# Designing a nanobody against an AraC effector-binding domain-containing protein

Target, an AraC effector-binding domain-containing protein (possibly a single domain of it): MGYVIEMIETEEQPTLIMKAITPVGDLPKILGKAFGDIIGYIMELGEQPIGPAFVGYFNMDMEKLEVEIGFPVSKELPGKGEILAGHIPAGKQVTCMYKGPYMEMPPAYEAITDWMKENGHTPKGVVYEFYYNSPEEVPESELLTKIVFLVA

Starting nanobody, numbered sequentially like the target: QVQLQESGGGLVMTGGSLRLSCAVSGRISSNLVVAWFRQAPGKEREFVSGMSWSSGSSYSADSVKDRFTISRDKTKNTVYLQMNSLKPEDTAVYYCAASDDVLPKLPTYDEAYDYWGQGTQVTVSS

Co-folded model of the target and the binder:
Amino acid sequence: MGYVIEMIETEEQPTLIMKAITPVGDLPKILGKAFGDIIGYIMELGEQPIGPAFVGYFNMDMEKLEVEIGFPVSKELPGKGEILAGHIPAGKQVTCMYKGPYMEMPPAYEAITDWMKENGHTPKGVVYEFYYNSPEEVPESELLTKIVFLVA
Amino acid sequence: QVQLQESGGGLVMTGGSLRLSCAVSGRISSNLVVAWFRQAPGKEREFVSGMSWSSGSSYSADSVKDRFTISRDKTKNTVYLQMNSLKPEDTAVYYCAASDDVLPKLPTYDEAYDYWGQGTQVTVSS
Repeated sequence: MGYVIEMIETEEQPTLIMKAITPVGDLPKILGKAFGDIIGYIMELGEQPIGPAFVGYFNMDMEKLEVEIGFPVSKELPGKGEILAGHIPAGKQVTCMYKGPYMEMPPAYEAITDWMKENGHTPKGVVYEFYYNSPEEVPESELLTKIVFLVA
Repeated sequence: QVQLQESGGGLVMTGGSLRLSCAVSGRISSNLVVAWFRQAPGKEREFVSGMSWSSGSSYSADSVKDRFTISRDKTKNTVYLQMNSLKPEDTAVYYCAASDDVLPKLPTYDEAYDYWGQGTQVTVSS
């Protein structure tokens, strides 16, 4: 099927995050706890996230996977403990809004990579996934995930 | 906890077919993903095909997608790998693997899978 892939140029996006370096097997539990802690802290501040939960992947070393886990926020907010003020950098992004099962996402990543080559975009090695819903909320055919590659 | 047992391997001629089975026992969650990996002599273990237990959504590596089909039978708690048009380069130990919480970016990485069978040998002769 065709994927809608586009290059956009964005402003810096403030976030609240936790950073982790972890074996990949532990990552799902770390994500669950981090999302809960961060959303709870945002609410404690009297704020709301302005977009979905995300994971930023900074490498693909499965024994020492480096990730940022968090939510976009409307303005810079203070950190607390392990929750840090962060940002998604300004600049060029190649994006794809994917609808469907997670198991069928590899073709989307392949298409984005091919699209970047055809259009002369060089990935920076950082990829974000934004989760608009979850398997607990909707059937797998209705899962919405935005894929974002930072590009030069 | 999930336990996996492969069967159905063996010797087959080039161009032939074989069906591998992976019996799944223990607690099968709605989020369970089951995948086949293979390891040929002197090579790294590689993803072959994977499937969501609940929906049947699947993905197969490009090298096999026209020849191999993953499926499951929920009444027998079994996942199958139908292998057609077999080639000598398909010779490998085939492993069944599973996890309850494979993340969207990671379904083809063997490190994302928690449970493993012991493997079944497939040998394709000329």

Every complex described here is a computed model, so the binding outcomes are predictions, not measurements.

## Design 1: S57A, D101N and K105R

These three nanobody replacements are together predicted to be advantageous, and the result becomes the reference, the design on which the next is built and judged. In CDR2, A57 lies against target P101 and E104, as serine did. In CDR3, N101 still touches target P28, while R105 inherits lysine's place against target Y57, M60 and Y109 and its backbone hydrogen bond to E129. With the same partners at all three positions, the contacts do not explain the gain.

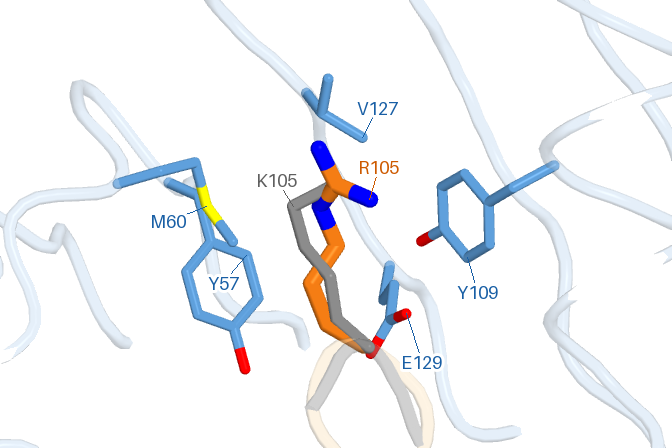
K105R beside target Y57, M60, Y109 and E129, with the old side chain in gray, the new one in orange and the target in blue. The close-ups each come from a single predicted structure, whose polar contacts are dashed; the description keeps to bonds found in a majority of the models.

## Design 2: L106R and Y113H

This CDR3 pair underperforms badly in silico. Nanobody L106 rests on target V24 and M62, whereas Y113 only grazes target M103. The variant has no reliable pose, so its contacts are unknown. Placing a charge against that hydrophobic patch is a plausible cause, though Y113H may contribute.

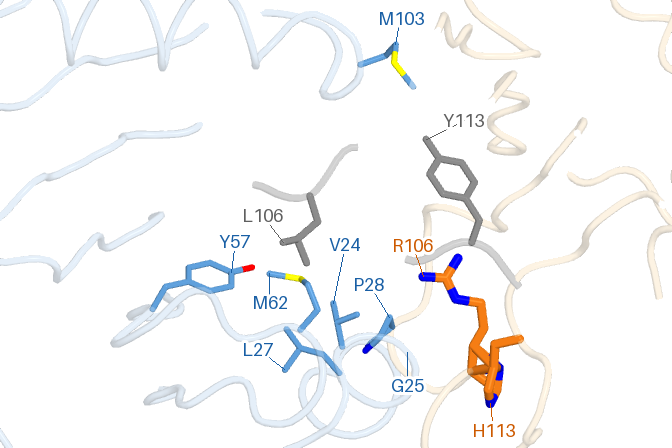
L106R and Y113H near target V24, M62 and M103, superposed on the reference pose.

## Design 3: S58G and Y59A

Trimming these neighboring CDR2 residues is predicted to be highly damaging. In the reference, nanobody Y59 lies across target M103, P106 and P107 and hydrogen-bonds to E110; alanine hardly reaches even M103. G58 gains a backbone hydrogen bond to target E104, and nanobody F47 takes over from V33 against M103. Neither seems to compensate for the missing tyrosine, although the flexibility of glycine could carry its own cost.

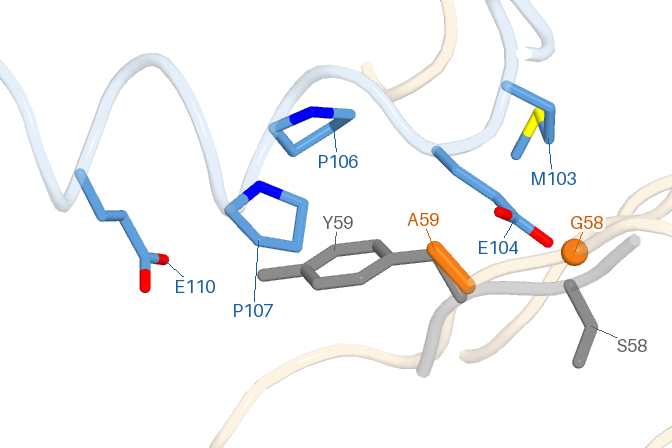
Y59A and S58G with target M103, E104, P106, P107 and E110.

## Design 4: P104Y and Y109K

With these two CDR3 replacements, the design falls far behind the reference in silico. Nanobody P104 normally nestles among target Y102, M105, E129 and Y131, and nanobody Y109 covers target M60 and M62. The variant cannot be placed with confidence. Losing proline's backbone restraint could be responsible, as could trading an aromatic ring for a charge.

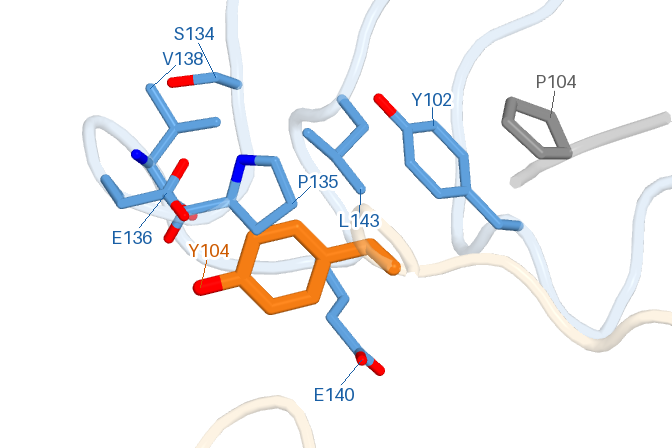
P104Y near target Y102, P135 and E136, superposed on the reference pose.

## Design 5: Y109R

Y109R alone is predicted to be severely damaging, and again no dependable pose emerges. This isolates nanobody Y109 as a sensitive position. Its ring lies on target M60 and M62, and methionines make good partners for aromatic faces. A flexible, charged side chain presumably serves them poorly, which would also fit the lysine in design 4.

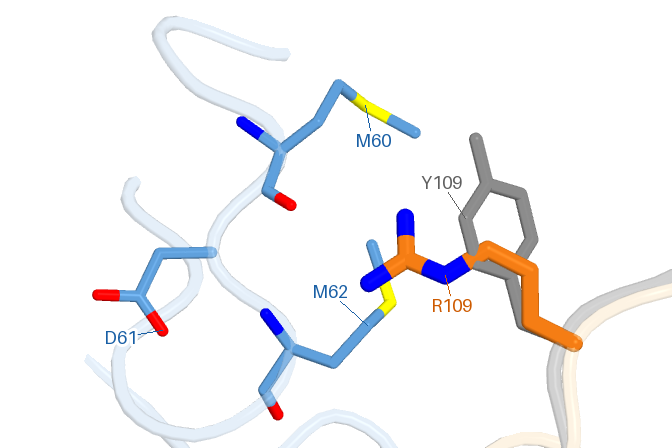
Y109R beside target M60, D61 and M62, superposed on the reference pose.

## Design 6: L103R, P104L and L106Y

This triple replacement in CDR3 underperforms by a wide margin in silico. Nanobody residue 103 leaves target L27 and L31; as arginine, it lies against P28, Y102 and P135 and forms a salt bridge with E136. L104 keeps only a glancing contact with target Y102, and Y106 exchanges target V24 for Y57 and M60 while retaining M62. Nanobody R105 also abandons target Y57, M60 and Y109 for Y102. The loop appears to have been reseated, at a cost the new salt bridge does not cover.

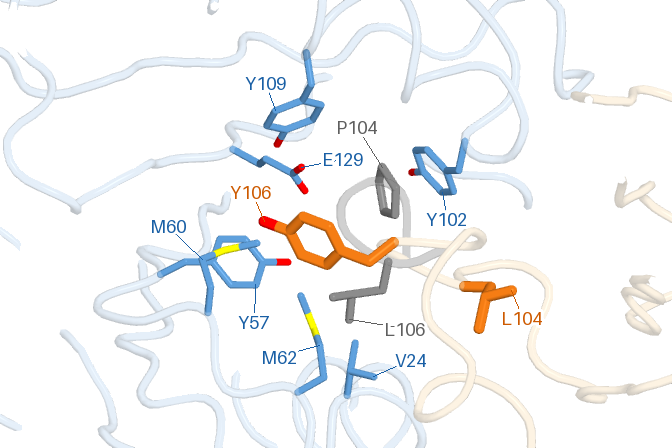
L106Y and P104L among target V24, Y57, M60, M62 and Y102.

## Design 7: S55T and Y59F

The prediction for this CDR2 pair is strongly damaging, however conservative it looks. In the reference, nanobody S55 hydrogen-bonds to target E140 and Y59 to target E110. Phenylalanine lacks the hydroxyl, and threonine's extra methyl might disturb the other bond. With no trustworthy pose for the variant, neither explanation can be checked.

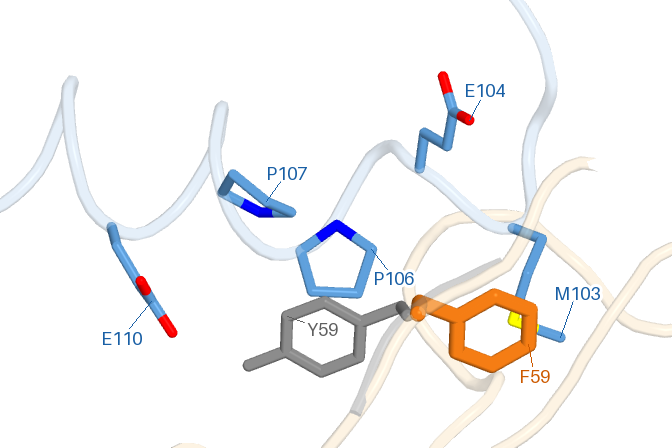
Y59F near target M103, P106, P107 and E110, superposed on the reference pose.

## Design 8: S58R, P104I and L106M

The combination is predicted to be very damaging. R58 gains a backbone hydrogen bond to target E104, and M106 contacts target Y57, M60 and M62 but gives up V24. I104, like leucine before it, only brushes target Y102.

Nearby, nanobody L103 loses target L27, R105 swaps its backbone bond to target E129 for a salt bridge, and nanobody E111 leaves V24 and approaches the like-charged target E63. The resemblance to design 6 suggests that P104 helps seat the loop, though it is never replaced alone.

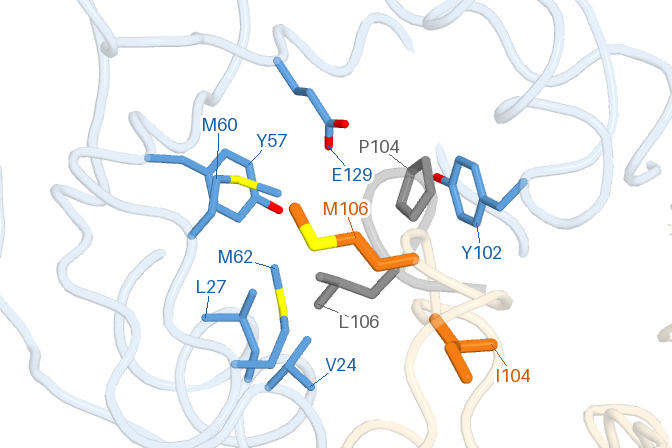
L106M and P104I among target V24, Y57, M60, M62 and Y102.

## Design 9: S55H and R105Y

Here the design underperforms in silico, clearly though less drastically. In CDR2, H55 touches target E140 without serine's hydrogen bond. In CDR3, Y105 preserves arginine's contacts with target Y57, M60, Y109 and E129, and adds V127. The penalty may come from the lost hydrogen bond or from removing a positive charge near E129.

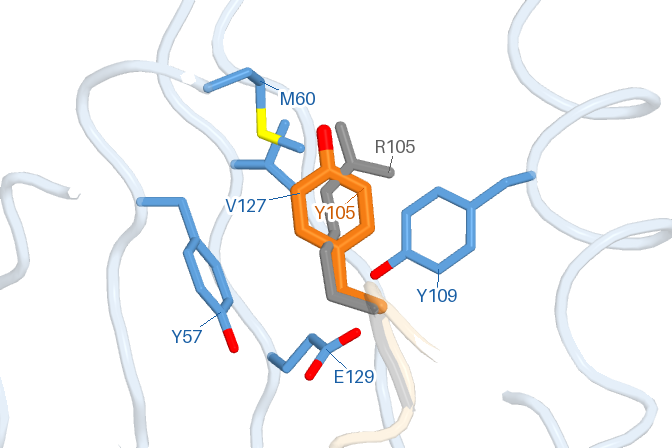
R105Y with target Y57, M60, Y109, V127 and E129.

## Design 10: N31R and E111Q

This pair outperforms the reference in silico and takes its place. In CDR1, N31 scarcely reached target P135 and E136, but arginine lies against the proline and forms a salt bridge with the glutamate. In CDR3, Q111 keeps target M62, loses V24 and removes a negative charge near target E63. Both replacements plausibly suit this acidic target, and their contributions cannot be separated.

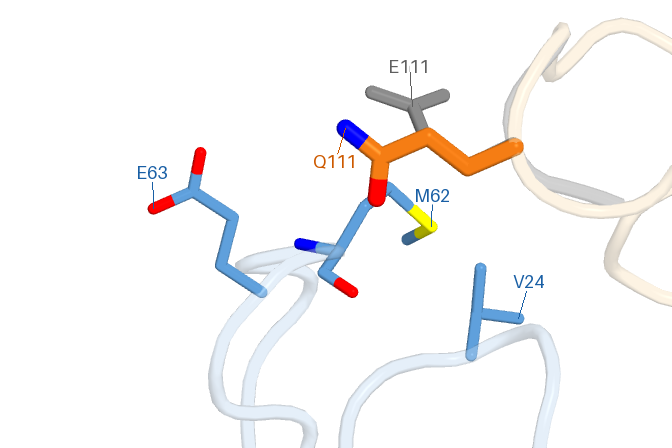
E111Q beside target V24, M62 and E63.

## Design 11: R105S and Y109T

Shortening both CDR3 side chains is predicted to be heavily damaging. S105 hydrogen-bonds to target Y57 and retains target Y109 and the backbone bond to E129, but no longer reaches M60. Nanobody T109 also loses M60, keeping only M62. Meanwhile, nanobody L106 slips off target Y57, which it touches in the current reference, and L103 picks up target P28. Uncovering M60 probably costs more than the new contacts return.

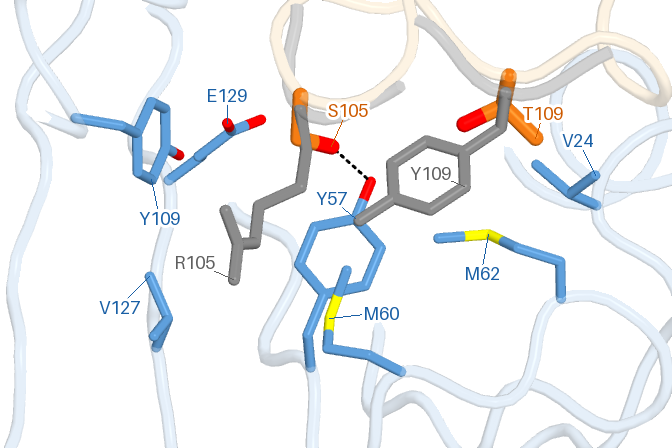
R105S and Y109T with target Y57, M60, M62, Y109 and E129.

## Design 12: S58T, R105L and Q111F

These replacements greatly underperform in silico and yield no credible pose. Nanobody S58 is only marginally in contact with target M103 and E104, and Q111 touches M62. R105 is more deeply engaged, against target Y57, M60 and Y109 and beside E129. Leucine sacrifices its reach and charge, making it a reasonable suspect, but the other two replacements are not excluded.

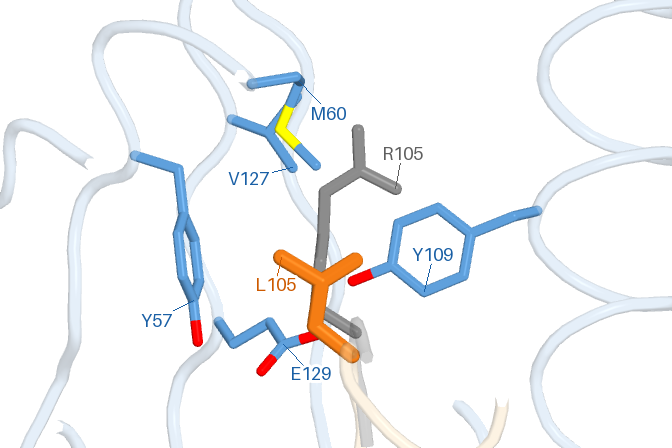
R105L near target Y57, M60, Y109 and E129.

## Design 13: A57D and S58R

Introducing these charges into CDR2 is predicted to be deeply damaging, and the binding mode becomes uncertain. Nanobody A57 sits against target P101 and E104, where aspartate would likely be repelled by the glutamate. Arginine in place of the lightly engaged S58 might seem complementary, but both designs containing it fare poorly, each alongside other replacements.

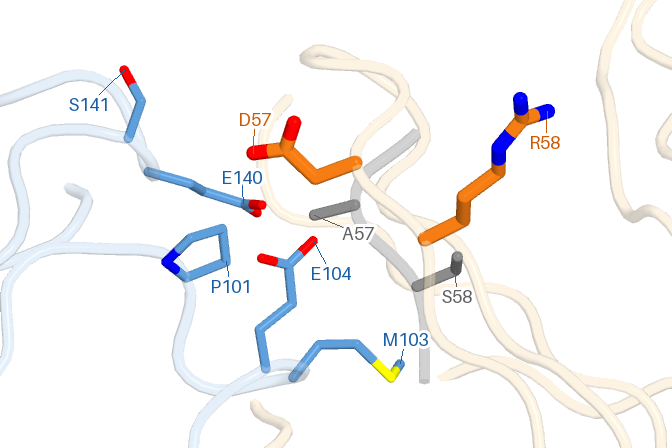
A57D and S58R near target P101, M103, E104 and E140.

## Design 14: A112F

On its own, A112F underperforms markedly in silico. This CDR3 alanine only skims target V24, and phenylalanine makes fuller contact with it. However, nanobody L106 loses target Y57. The added bulk may nudge the loop out of position, though so modest a contact change hardly accounts for the size of the penalty.

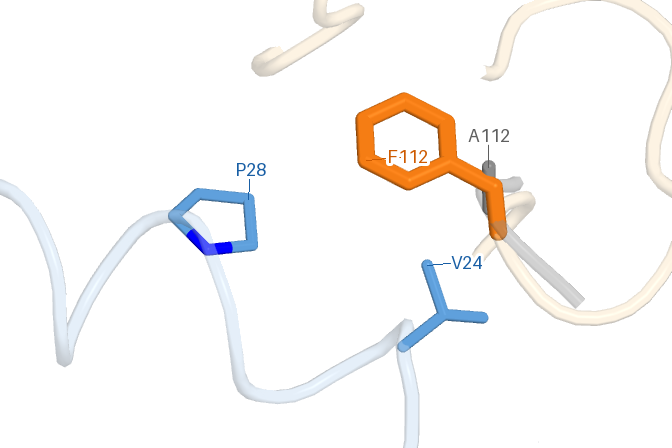
A112F beside target V24 and P28.

## Design 15: G50P, L103F and L106F

Together, these are predicted to be strongly damaging. In CDR3, F106 extends leucine's contacts with target V24, Y57 and M62 to L27, M60 and L65, while F103 keeps target L31 but loses L27. In CDR2, P50 presses more closely on target M103 than glycine did.

Around them, nanobody Y59 trades its hydrogen bond to target E110 for one to the M103 backbone, A57 loses target P101, and nanobody P104 loses target E129. Proline may be distorting CDR2, but either phenylalanine could also be involved.

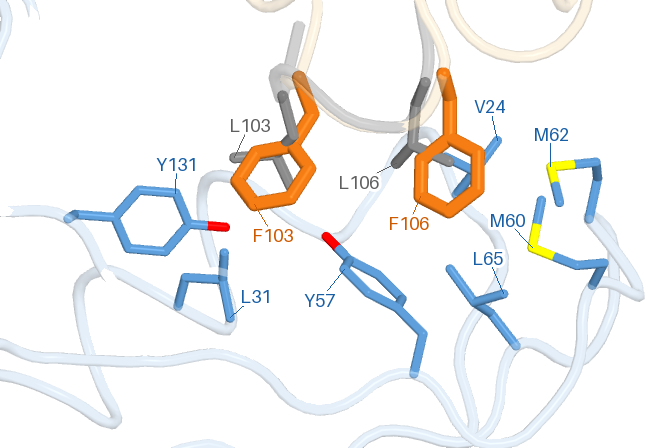
L106F and L103F among target V24, L31, Y57, M60, M62 and L65.

## Design 16: L106F

Taken alone, L106F is predicted to be advantageous and is carried forward. The ring keeps target V24, Y57 and M62 and adds M60 and L65, apparently filling this hydrophobic pocket better than leucine. Nanobody L103 gains target P28, and the design improves even though R105 loses its backbone bond to target E129. The penalty in design 15 therefore probably comes from G50P, L103F or their combination with F106.

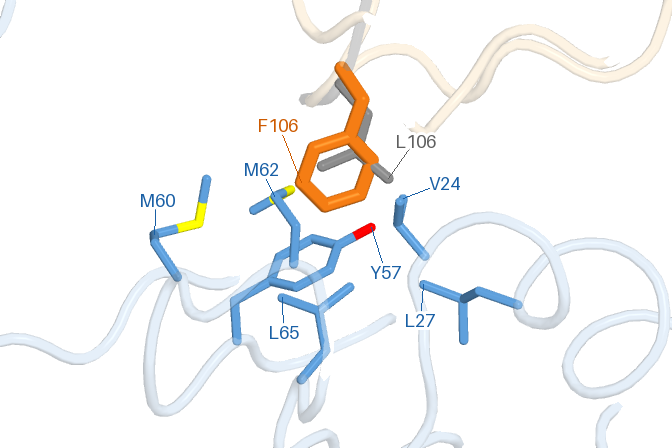
L106F with target V24, Y57, M60, M62 and L65.

## What the predictions favor

Design 16 is the best overall. It carries N31R, S57A, D101N, K105R, L106F and E111Q, has a confidently modeled interface, and far outperforms the starting nanobody in silico.

Final sequence: QVQLQESGGGLVMTGGSLRLSCAVSGRISSRLVVAWFRQAPGKEREFVSGMSWSSGASYSADSVKDRFTISRDKTKNTVYLQMNSLKPEDTAVYYCAASDNVLPRFPTYDQAYDYWGQGTQVTVSS

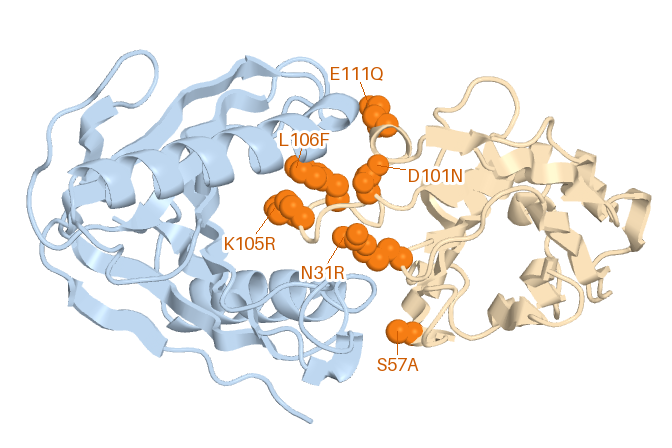
The final complex, with the target in pale blue, the nanobody in pale orange and side chains that differ from the start as orange spheres.

The predictions favor a CDR3 fitted closely to the target's hydrophobic surface. They prefer phenylalanine at nanobody position 106, in the pocket of V24, Y57, M60, M62 and L65, and tyrosine at 109, over the two methionines. They also support keeping L103 against target L27 and L31, P104 against target Y102, M105 and Y131, and a long basic residue at 105, although those positions are only varied in combinations.

CDR2 supplies a second anchor, with Y59 spanning target M103, P106 and P107 and bonding to E110. A small neutral residue appears to suit position 57, and serines at 52 and 55 hydrogen-bond to target E140. Toward the acidic rim, the favored combination has arginine at 31, reaching target E136, and neutral amides at 101 and 111.

The results argue against a positive charge at nanobody position 109 and bulk at 112. More tentatively, they discourage charge at 106, an acid at 57, shortening Y59 or R105, and replacing P104. An added contact or salt bridge is no guarantee of better predicted binding, particularly when neighboring residues lose their hold.